# Tuning a nanobody against a DNA ligase BRCT domain

The target is the BRCT domain of DNA ligase from Kocuria rhizophila: STPRTLEGVTVVVTGSLEGYSRDSAKEAILKRGGKASGSVSKKTHFLVAGDNAGTKLDKAESLGVPVLDEAGFEQLLAQGPEAFGDRADA

The starting binder is a nanobody, numbered sequentially rather than by an antibody scheme: EVQLVESGGGLVQPGGSLTLSCAASGFTSSRYMDAWYRQAPGKKRELVAAIWIHGAIRYMDSVKGRFTISRDNAKNSVYLQMNSLRAEDTAVYYCARIIFGRTVSPSWGQGTLVTVSS

Folding the sequences together gives this model.
Amino acid sequence: STPRTLEGVTVVVTGSLEGYSRDSAKEAILKRGGKASGSVSKKTHFLVAGDNAGTKLDKAESLGVPVLDEAGFEQLLAQGPEAFGDRADA
Amino acid sequence: EVQLVESGGGLVQPGGSLTLSCAASGFTSSRYMDAWYRQAPGKKRELVAAIWIHGAIRYMDSVKGRFTISRDNAKNSVYLQMNSLRAEDTAVYYCARIIFGRTVSPSWGQGTLVTVSS
């Protein structure tokens, strides 16, 4: 019954998140139809960066891949990329 | 600020084709995606297609194979080629540029109406 908000969306998670382990972040993405990748590429739609994100953050910046914090990850999981277009009141 | 102007909407018969255009102007950061959203009467606004600055593309399932998003960086313009149109594609179509800086900052066009009716 989990909505598939991330169908066709590739996400890389890096660093430490407060509310997610490495495995639970991956599971959250997969349950919603997304792809959890270990590396940032031109096919990556979002990087989710926690603490100590390292070189993946640098790569996302060089490629122009959007970088989300954990709050942005929660929004992405709940509503998919549509969330960022509907946040006029945020 | 980015300003967006849509064009190309209109009345078309089922099975027909239409090309939407979105001209962007103003200041732009280096991390953004351009997108087409649509909103039919009584329904939520939904993402139709998106193209990231680095080239990644996403379509909603119901338009895959029928719609094509593209971008011309020299003209700072985004296009939506819509083929095999159906009555359920009837909506106001909005162009958006979503900038991912310290905060997520969407900019919206005024919308262009697409009506698919026999």
């Amino acid at each position: 019954s989990t909505p598939r908000t991330l169908e066709g969306v590739t996400v890389v998670v890096t660093g430490s998140l407060e509310g997610y382990s490495r495995d639970s972040a991956k599971e959250a993405i997969l349950k919603r139809g997304g792809k959890a990748s270990g590396s940032v590429s031109k096919k990556t739609h979002f990087l989710v960066a926690g603490d100590n994100a390292g070189t993946k953050l640098d790569k996302a910046e060089s490629l122009g891949v959007p970088v989300l914090d954990e709050a942005g990850f929660e929004q992405l999981l709940a509503q998919g990329p549509e969330a960022f277009g509907d946040r006029a009141d945020a | 600020e980015v300003q967006l102007v849509e064009s190309g909407g209109g009345l078309v018969q089922p099975g027909g084709s239409l090309t939407l255009s979105c001209a962007a102007s103003g200041f732009t950061s280096s991390r953004y995606m351009d997108a087409w959203y649509r909103q039919a009467p009584g329904k939520k606004r939904e993402l139709v297609a998106a193209i990231w600055i680095h080239g990644a593309i996403r379509y909603m399932d119901s338009v895959k194979g029928r719609f094509t998003i593209s971008r011309d960086n020299a003209k700072n313009s985004v296009y939506l080629q819509m083929n095999s149109l159906r009555a359920e594609d009837t909506a106001v179509y909005y162009c958006a540029r979503i900038i991912f800086g310290r905060t997520v900052s969407p900019s919206w066009g005024q919308g262009t109406l697409v009506t698919v009716s026999s």

The target site includes hydrophobic side chains (Phe46, Pro66, Leu68, Pro81 and Phe84), a polar loop from Ser41 to His45, and a loop stretch at Gly64 and Val65. All structures and binding effects here, however plausible, are computed rather than measured.

Each variant is compared with its parent, the best design so far. The first parent is the starting nanobody, which has no reliable placement on the target.

## Trp52Leu

Does Trp52Leu, in the binder's CDR2 loop, damage binding? It does; predicted binding suffers. Leucine stays hydrophobic but gives up tryptophan's broad ring and hydrogen-bond donor. Neither design docks convincingly, so contacts cannot explain the loss.

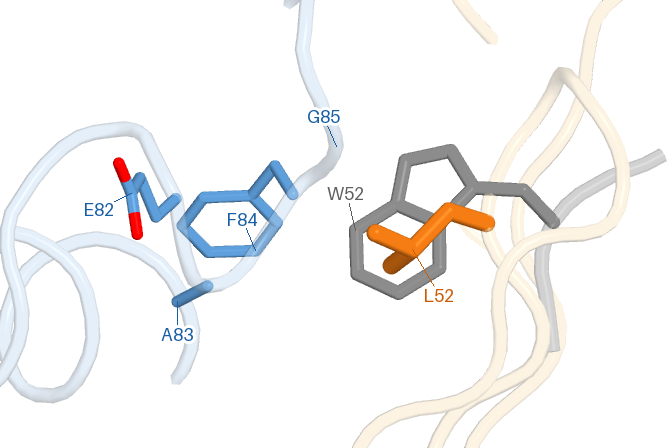
Trp52Leu near target Glu82 to Gly85, with the parent overlaid on the variant's pose (old side chain gray, new orange, target blue). Dashes in these pictures mark polar contacts in a single prediction; the text follows the consensus of the predictions, so the two can differ.

## Trp52Asn and Ile57Thr

Would dropping the CDR2 pair Trp52Asn and Ile57Thr mean missing a better binder? No; predicted binding declines. Both side chains become smaller and more polar, but the pose stays uncertain and their effects cannot be separated.

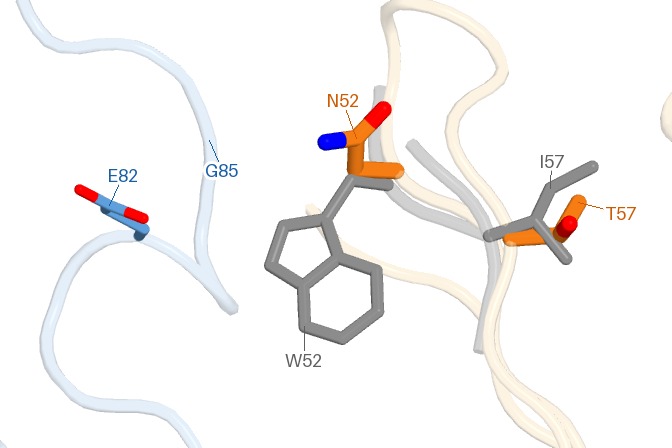
Trp52Asn and Ile57Thr with target Glu82 and Gly85, the parent overlaid on the variant's pose.

## Ala56Gly

Does Ala56Gly make the binder less effective? Yes, it is predicted to bind less well. Removing the methyl group may loosen CDR2, though there is no trustworthy pose to check this against.

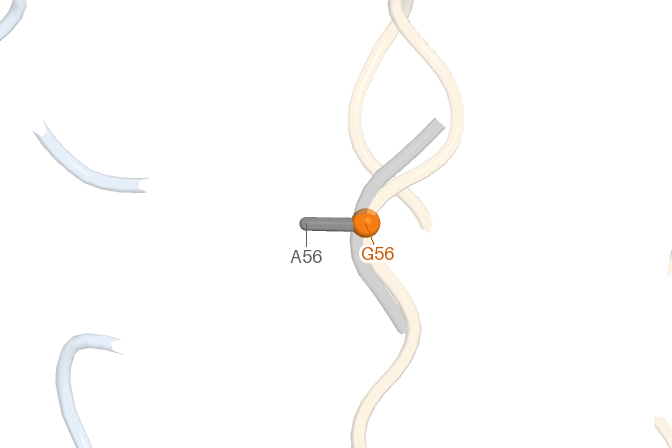
Ala56Gly, with the parent overlaid on the variant's pose and no target residue nearby.

## Pro106Tyr

Does Pro106Tyr, in CDR3, harm binding? It does in the prediction. A large aromatic replaces a residue that restrains the backbone, and the binder's placement remains unresolved.

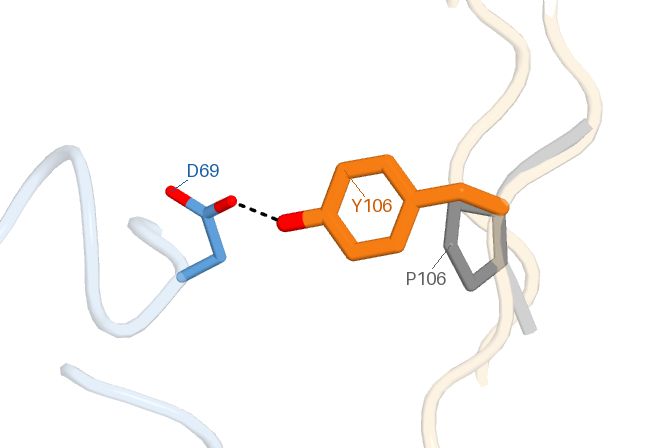
Pro106Tyr near target Asp69, with the parent overlaid on the variant's pose.

## Arg31Asn and Trp52Leu

Would skipping Arg31Asn with Trp52Leu cost us a better binder? No; modelled binding weakens. A neutral, polar residue in CDR1 does not rescue the leucine variant, and no dependable contacts emerge.

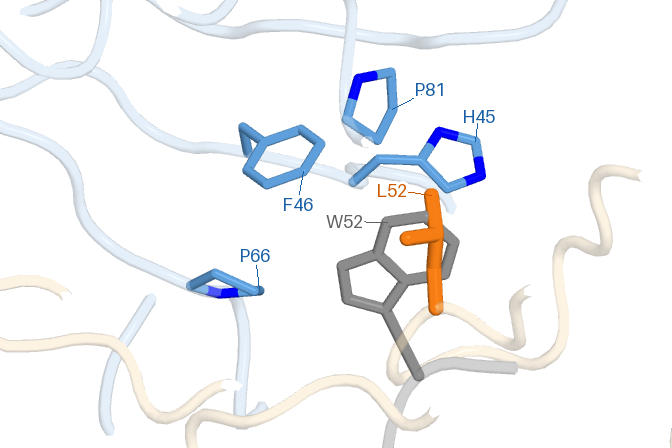
Trp52Leu in the double variant, beside target His45, Phe46, Pro66 and Pro81.

## Trp52Gln and Phe100Leu

Do Trp52Gln and Phe100Leu leave the binder less effective? Yes, computed binding falls. CDR2 and CDR3 each lose an aromatic ring, but with docking still uncertain, the cause is open.

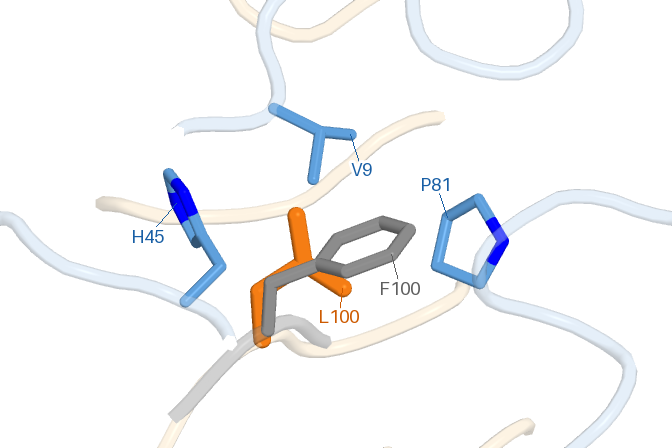
Phe100Leu near target Val9, His45 and Pro81, with the parent overlaid on the variant's pose.

## Arg58Asp

Does Arg58Asp hurt binding? It does; predicted binding drops. The change reverses a charge in CDR2, though no settled pose links that charge to a target residue.

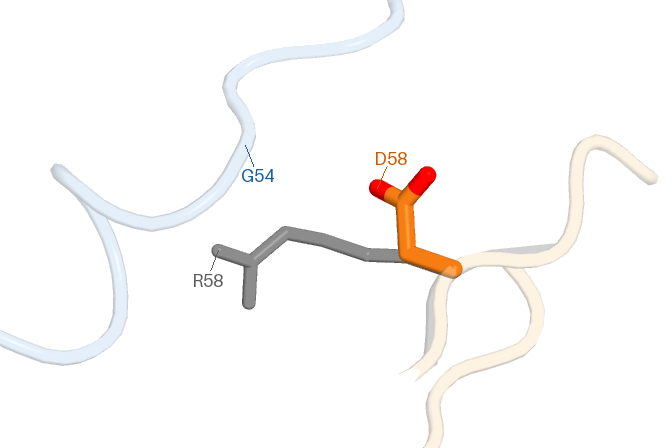
Arg58Asp near target Gly54, with the parent overlaid on the variant's pose.

## Arg31Ile

Would leaving out Arg31Ile mean missing a better binder? Yes; it is predicted to bind far better. The nanobody now takes a well-defined pose, with Ile31 in CDR1 resting against target Gly64, Val65 and Pro66.

A compact hydrophobic side chain probably suits this uncharged patch better than long, charged arginine. This variant becomes the parent.

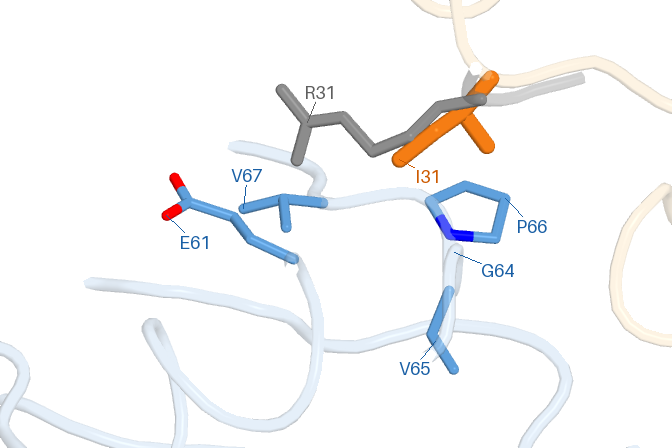
Arg31Ile beside target Glu61, Gly64, Val65, Pro66 and Val67.

## His54Asn

Does His54Asn, in CDR2, render the binder less effective? Yes, modelled binding is weaker. His54 lies against target Lys42, Gly64 and Val65 and hydrogen-bonds to the backbone of Thr44 and Gly64.

Asparagine bonds to the backbone of target Lys42 and Thr44 but loses that packing. New contacts, from binder Trp52 to target Pro81 and binder Ile53 to target Gly64, apparently do not compensate.

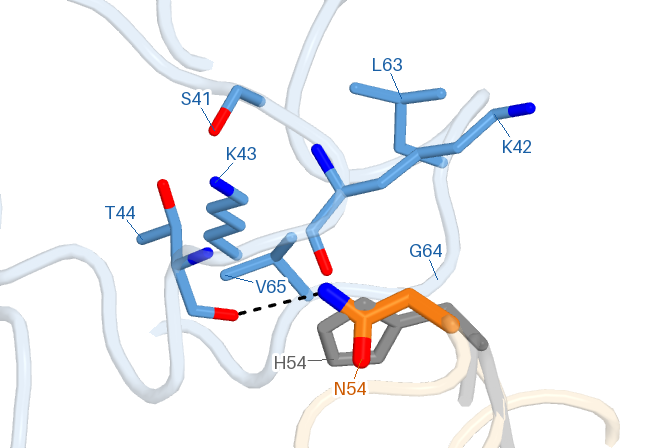
His54Asn between target Ser41 to Thr44 and Leu63 to Val65.

## His54Tyr

Does His54Tyr damage binding? It does; predicted binding suffers badly, and the pose becomes unreliable. Tyrosine may be too bulky for the space between target loops where histidine reaches the backbone.

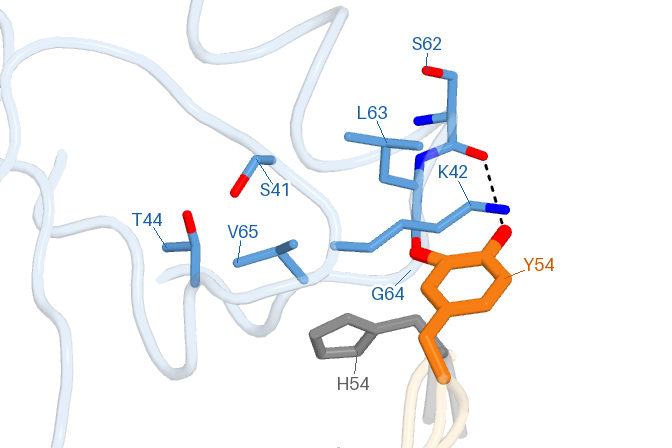
His54Tyr with target Ser41, Lys42, Thr44 and Ser62 to Val65.

## Met33Phe and Ile57Thr

Would discarding Met33Phe with Ile57Thr mean losing a better binder? Yes; predicted binding improves. In CDR1, Met33 only grazes target Pro81, whereas Phe33 sits against target Phe46. In CDR2, residue 57 keeps its backbone hydrogen bond to target His45.

Elsewhere, binder Arg58 gains a hydrogen bond to the backbone of target Thr5, while binder His54 loses its bond and packing with target Gly64. The aromatic pairing is a plausible source of the gain, but neither change is tested alone. Both join Ile31 in the parent.

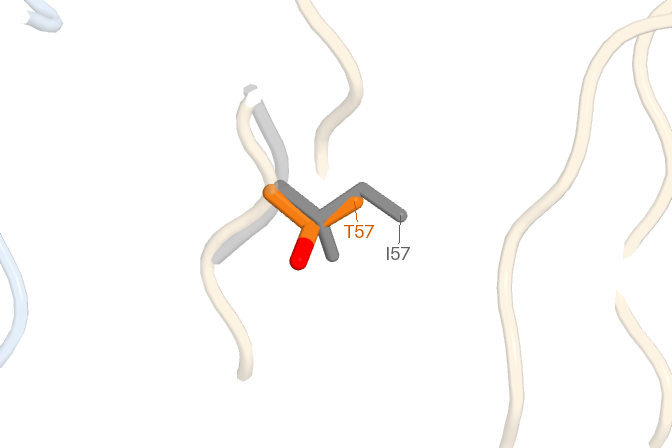
Ile57Thr, with no target residue close enough to be drawn.

## Phe100Val and Val104Trp

Do Phe100Val and Val104Trp, both in CDR3, make the binder less effective? Yes, far less, by prediction. Phe100 nestles among target Phe46, Pro66, Leu68 and Phe84, while valine reaches only Pro66. Trp104 keeps Val104's contact with target Phe84 and adds Gly72 and Gln75.

The pose shifts: binder Ile31 loses target Val65, and binder Arg58 trades its bond to target Thr5 for a salt bridge with Glu82. Added bulk at 104 seemingly cannot replace the ring at 100, and may itself be disruptive.

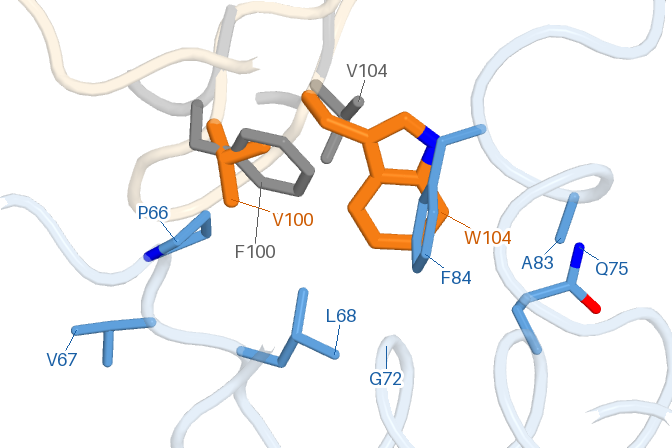
Phe100Val and Val104Trp with target Pro66, Leu68, Gly72, Gln75 and Phe84.

## Trp52Thr and Phe100Met

Do Trp52Thr and Phe100Met harm binding? They do; computed binding falls sharply. In the parent, Trp52 hydrogen-bonds to the backbone of target His45 and presses on His45, Phe46 and Pro66, sharing the latter pair with binder Phe100.

Without these rings, no convincing pose remains. They likely form the interface's core, though the damage cannot be divided between the changes.

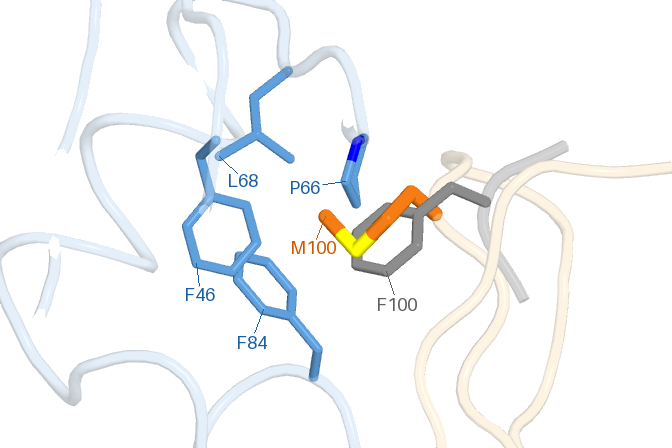
Phe100Met overlaid on the parent's pose, with target Phe46, Pro66, Leu68 and Phe84.

## Ile31Phe and Pro106Gln

Would passing over Ile31Phe with Pro106Gln mean missing a better binder? No; predicted binding declines steeply. Phe31 keeps target Gly64 and adds Glu61, but loses isoleucine's hold on Val65 and Pro66. Gln106 touches target Gly85, as proline does, and adds packing and a hydrogen bond to Asp86's backbone.

Binder Ala56 also reaches target Lys43, and binder Arg58 forms a salt bridge with target Glu82. A poorer fit at 31, the loss of proline's rigidity, or both may outweigh these additions.

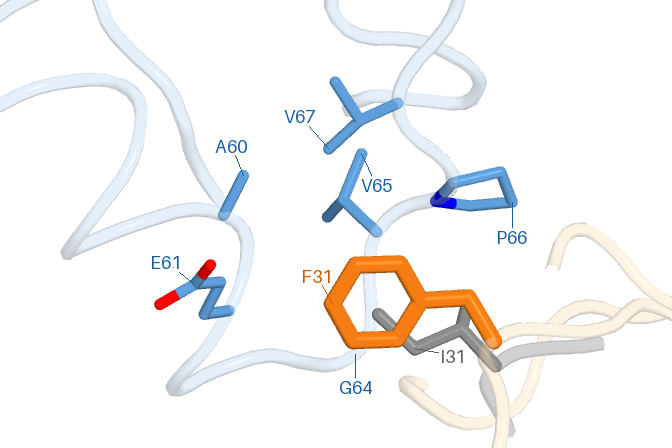
Ile31Phe near target Ala60, Glu61 and Gly64 to Val67.

## Ala56Pro

Does Ala56Pro render the binder less effective? Yes, it is expected to bind far worse. Alanine touches target His45, and proline extends this to Lys42 and Lys43. Binder Trp52 gains target Pro81, while the binder's framework Trp108 loses target Arg87.

These contacts do not explain so large a drop. Proline may strain CDR2 beside residue 57's backbone hydrogen bond.

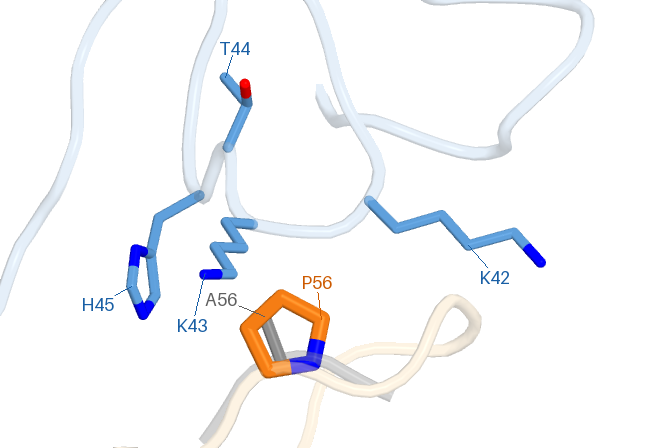
Ala56Pro beside target Lys42, Lys43, Thr44 and His45.

## His54Asn alongside Phe33 and Thr57

Does His54Asn damage binding in the current parent? It doesn't; predicted binding improves. Here His54 touches target Lys42 and Val65 and bonds to Thr44's backbone. Asparagine bonds to the backbone of target Ser41 and Thr44 and lies against Lys42 and Leu63. Binder Trp52, Ile53 and Ala56 gain contacts with target Pro81, Gly64 and Lys43, respectively.

The reversal probably reflects context: histidine has already lost its grip on target Gly64, and asparagine now packs as well as hydrogen-bonds. The change is kept.

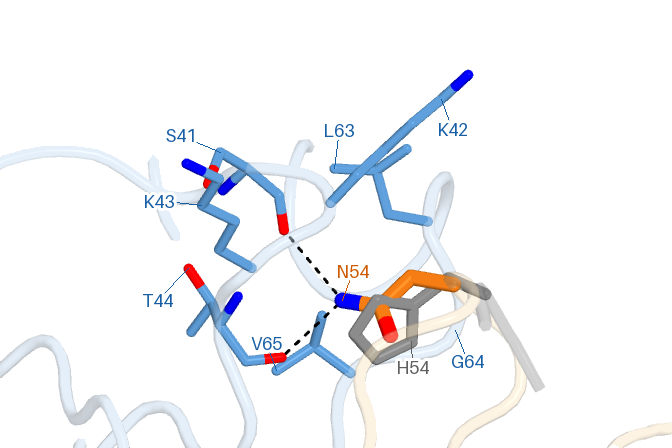
His54Asn in the newer parent, with target Ser41 to Thr44 and Leu63 to Val65.

## What this target wants

The best design combines Arg31Ile, Met33Phe, His54Asn and Ile57Thr. It has a confidently modelled interface and is predicted to bind far better than the start.

Its sequence is: EVQLVESGGGLVQPGGSLTLSCAASGFTSSIYFDAWYRQAPGKKRELVAAIWINGATRYMDSVKGRFTISRDNAKNSVYLQMNSLRAEDTAVYYCARIIFGRTVSPSWGQGTLVTVSS

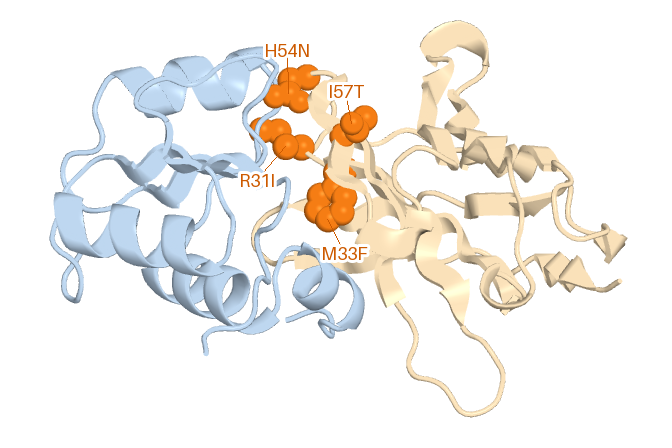
The final complex, with the target pale blue, the binder pale orange and the changed side chains as orange spheres.

The predictions favor an aromatic core, with binder Phe33, Trp52 and Phe100 gathered around target Phe46. Beside it, they favor a compact hydrophobic residue at binder position 31, against target Gly64 to Pro66. Binder Ile98 and Val104 cover target Phe84, and the binder's framework Leu47 meets target Pro81 and Glu82.

Along the polar edge, they favor hydrogen bonds to the target's backbone, from binder Arg58 to target Thr5 and Glu7, and from binder position 54 to the loop around target Thr44. Asparagine wins at 54 only once Phe33 and Thr57 are present. Alanine fares better at binder position 56 than glycine or proline.

The predictions argue against arginine at binder position 31, tyrosine at 54, aspartate at 58, and replacing Trp52 or Pro106. Shrinking Phe100 and enlarging Ile31 also look costly, though both are tested only alongside other changes. Extra contacts at the rim do not appear to make up for a disturbed core.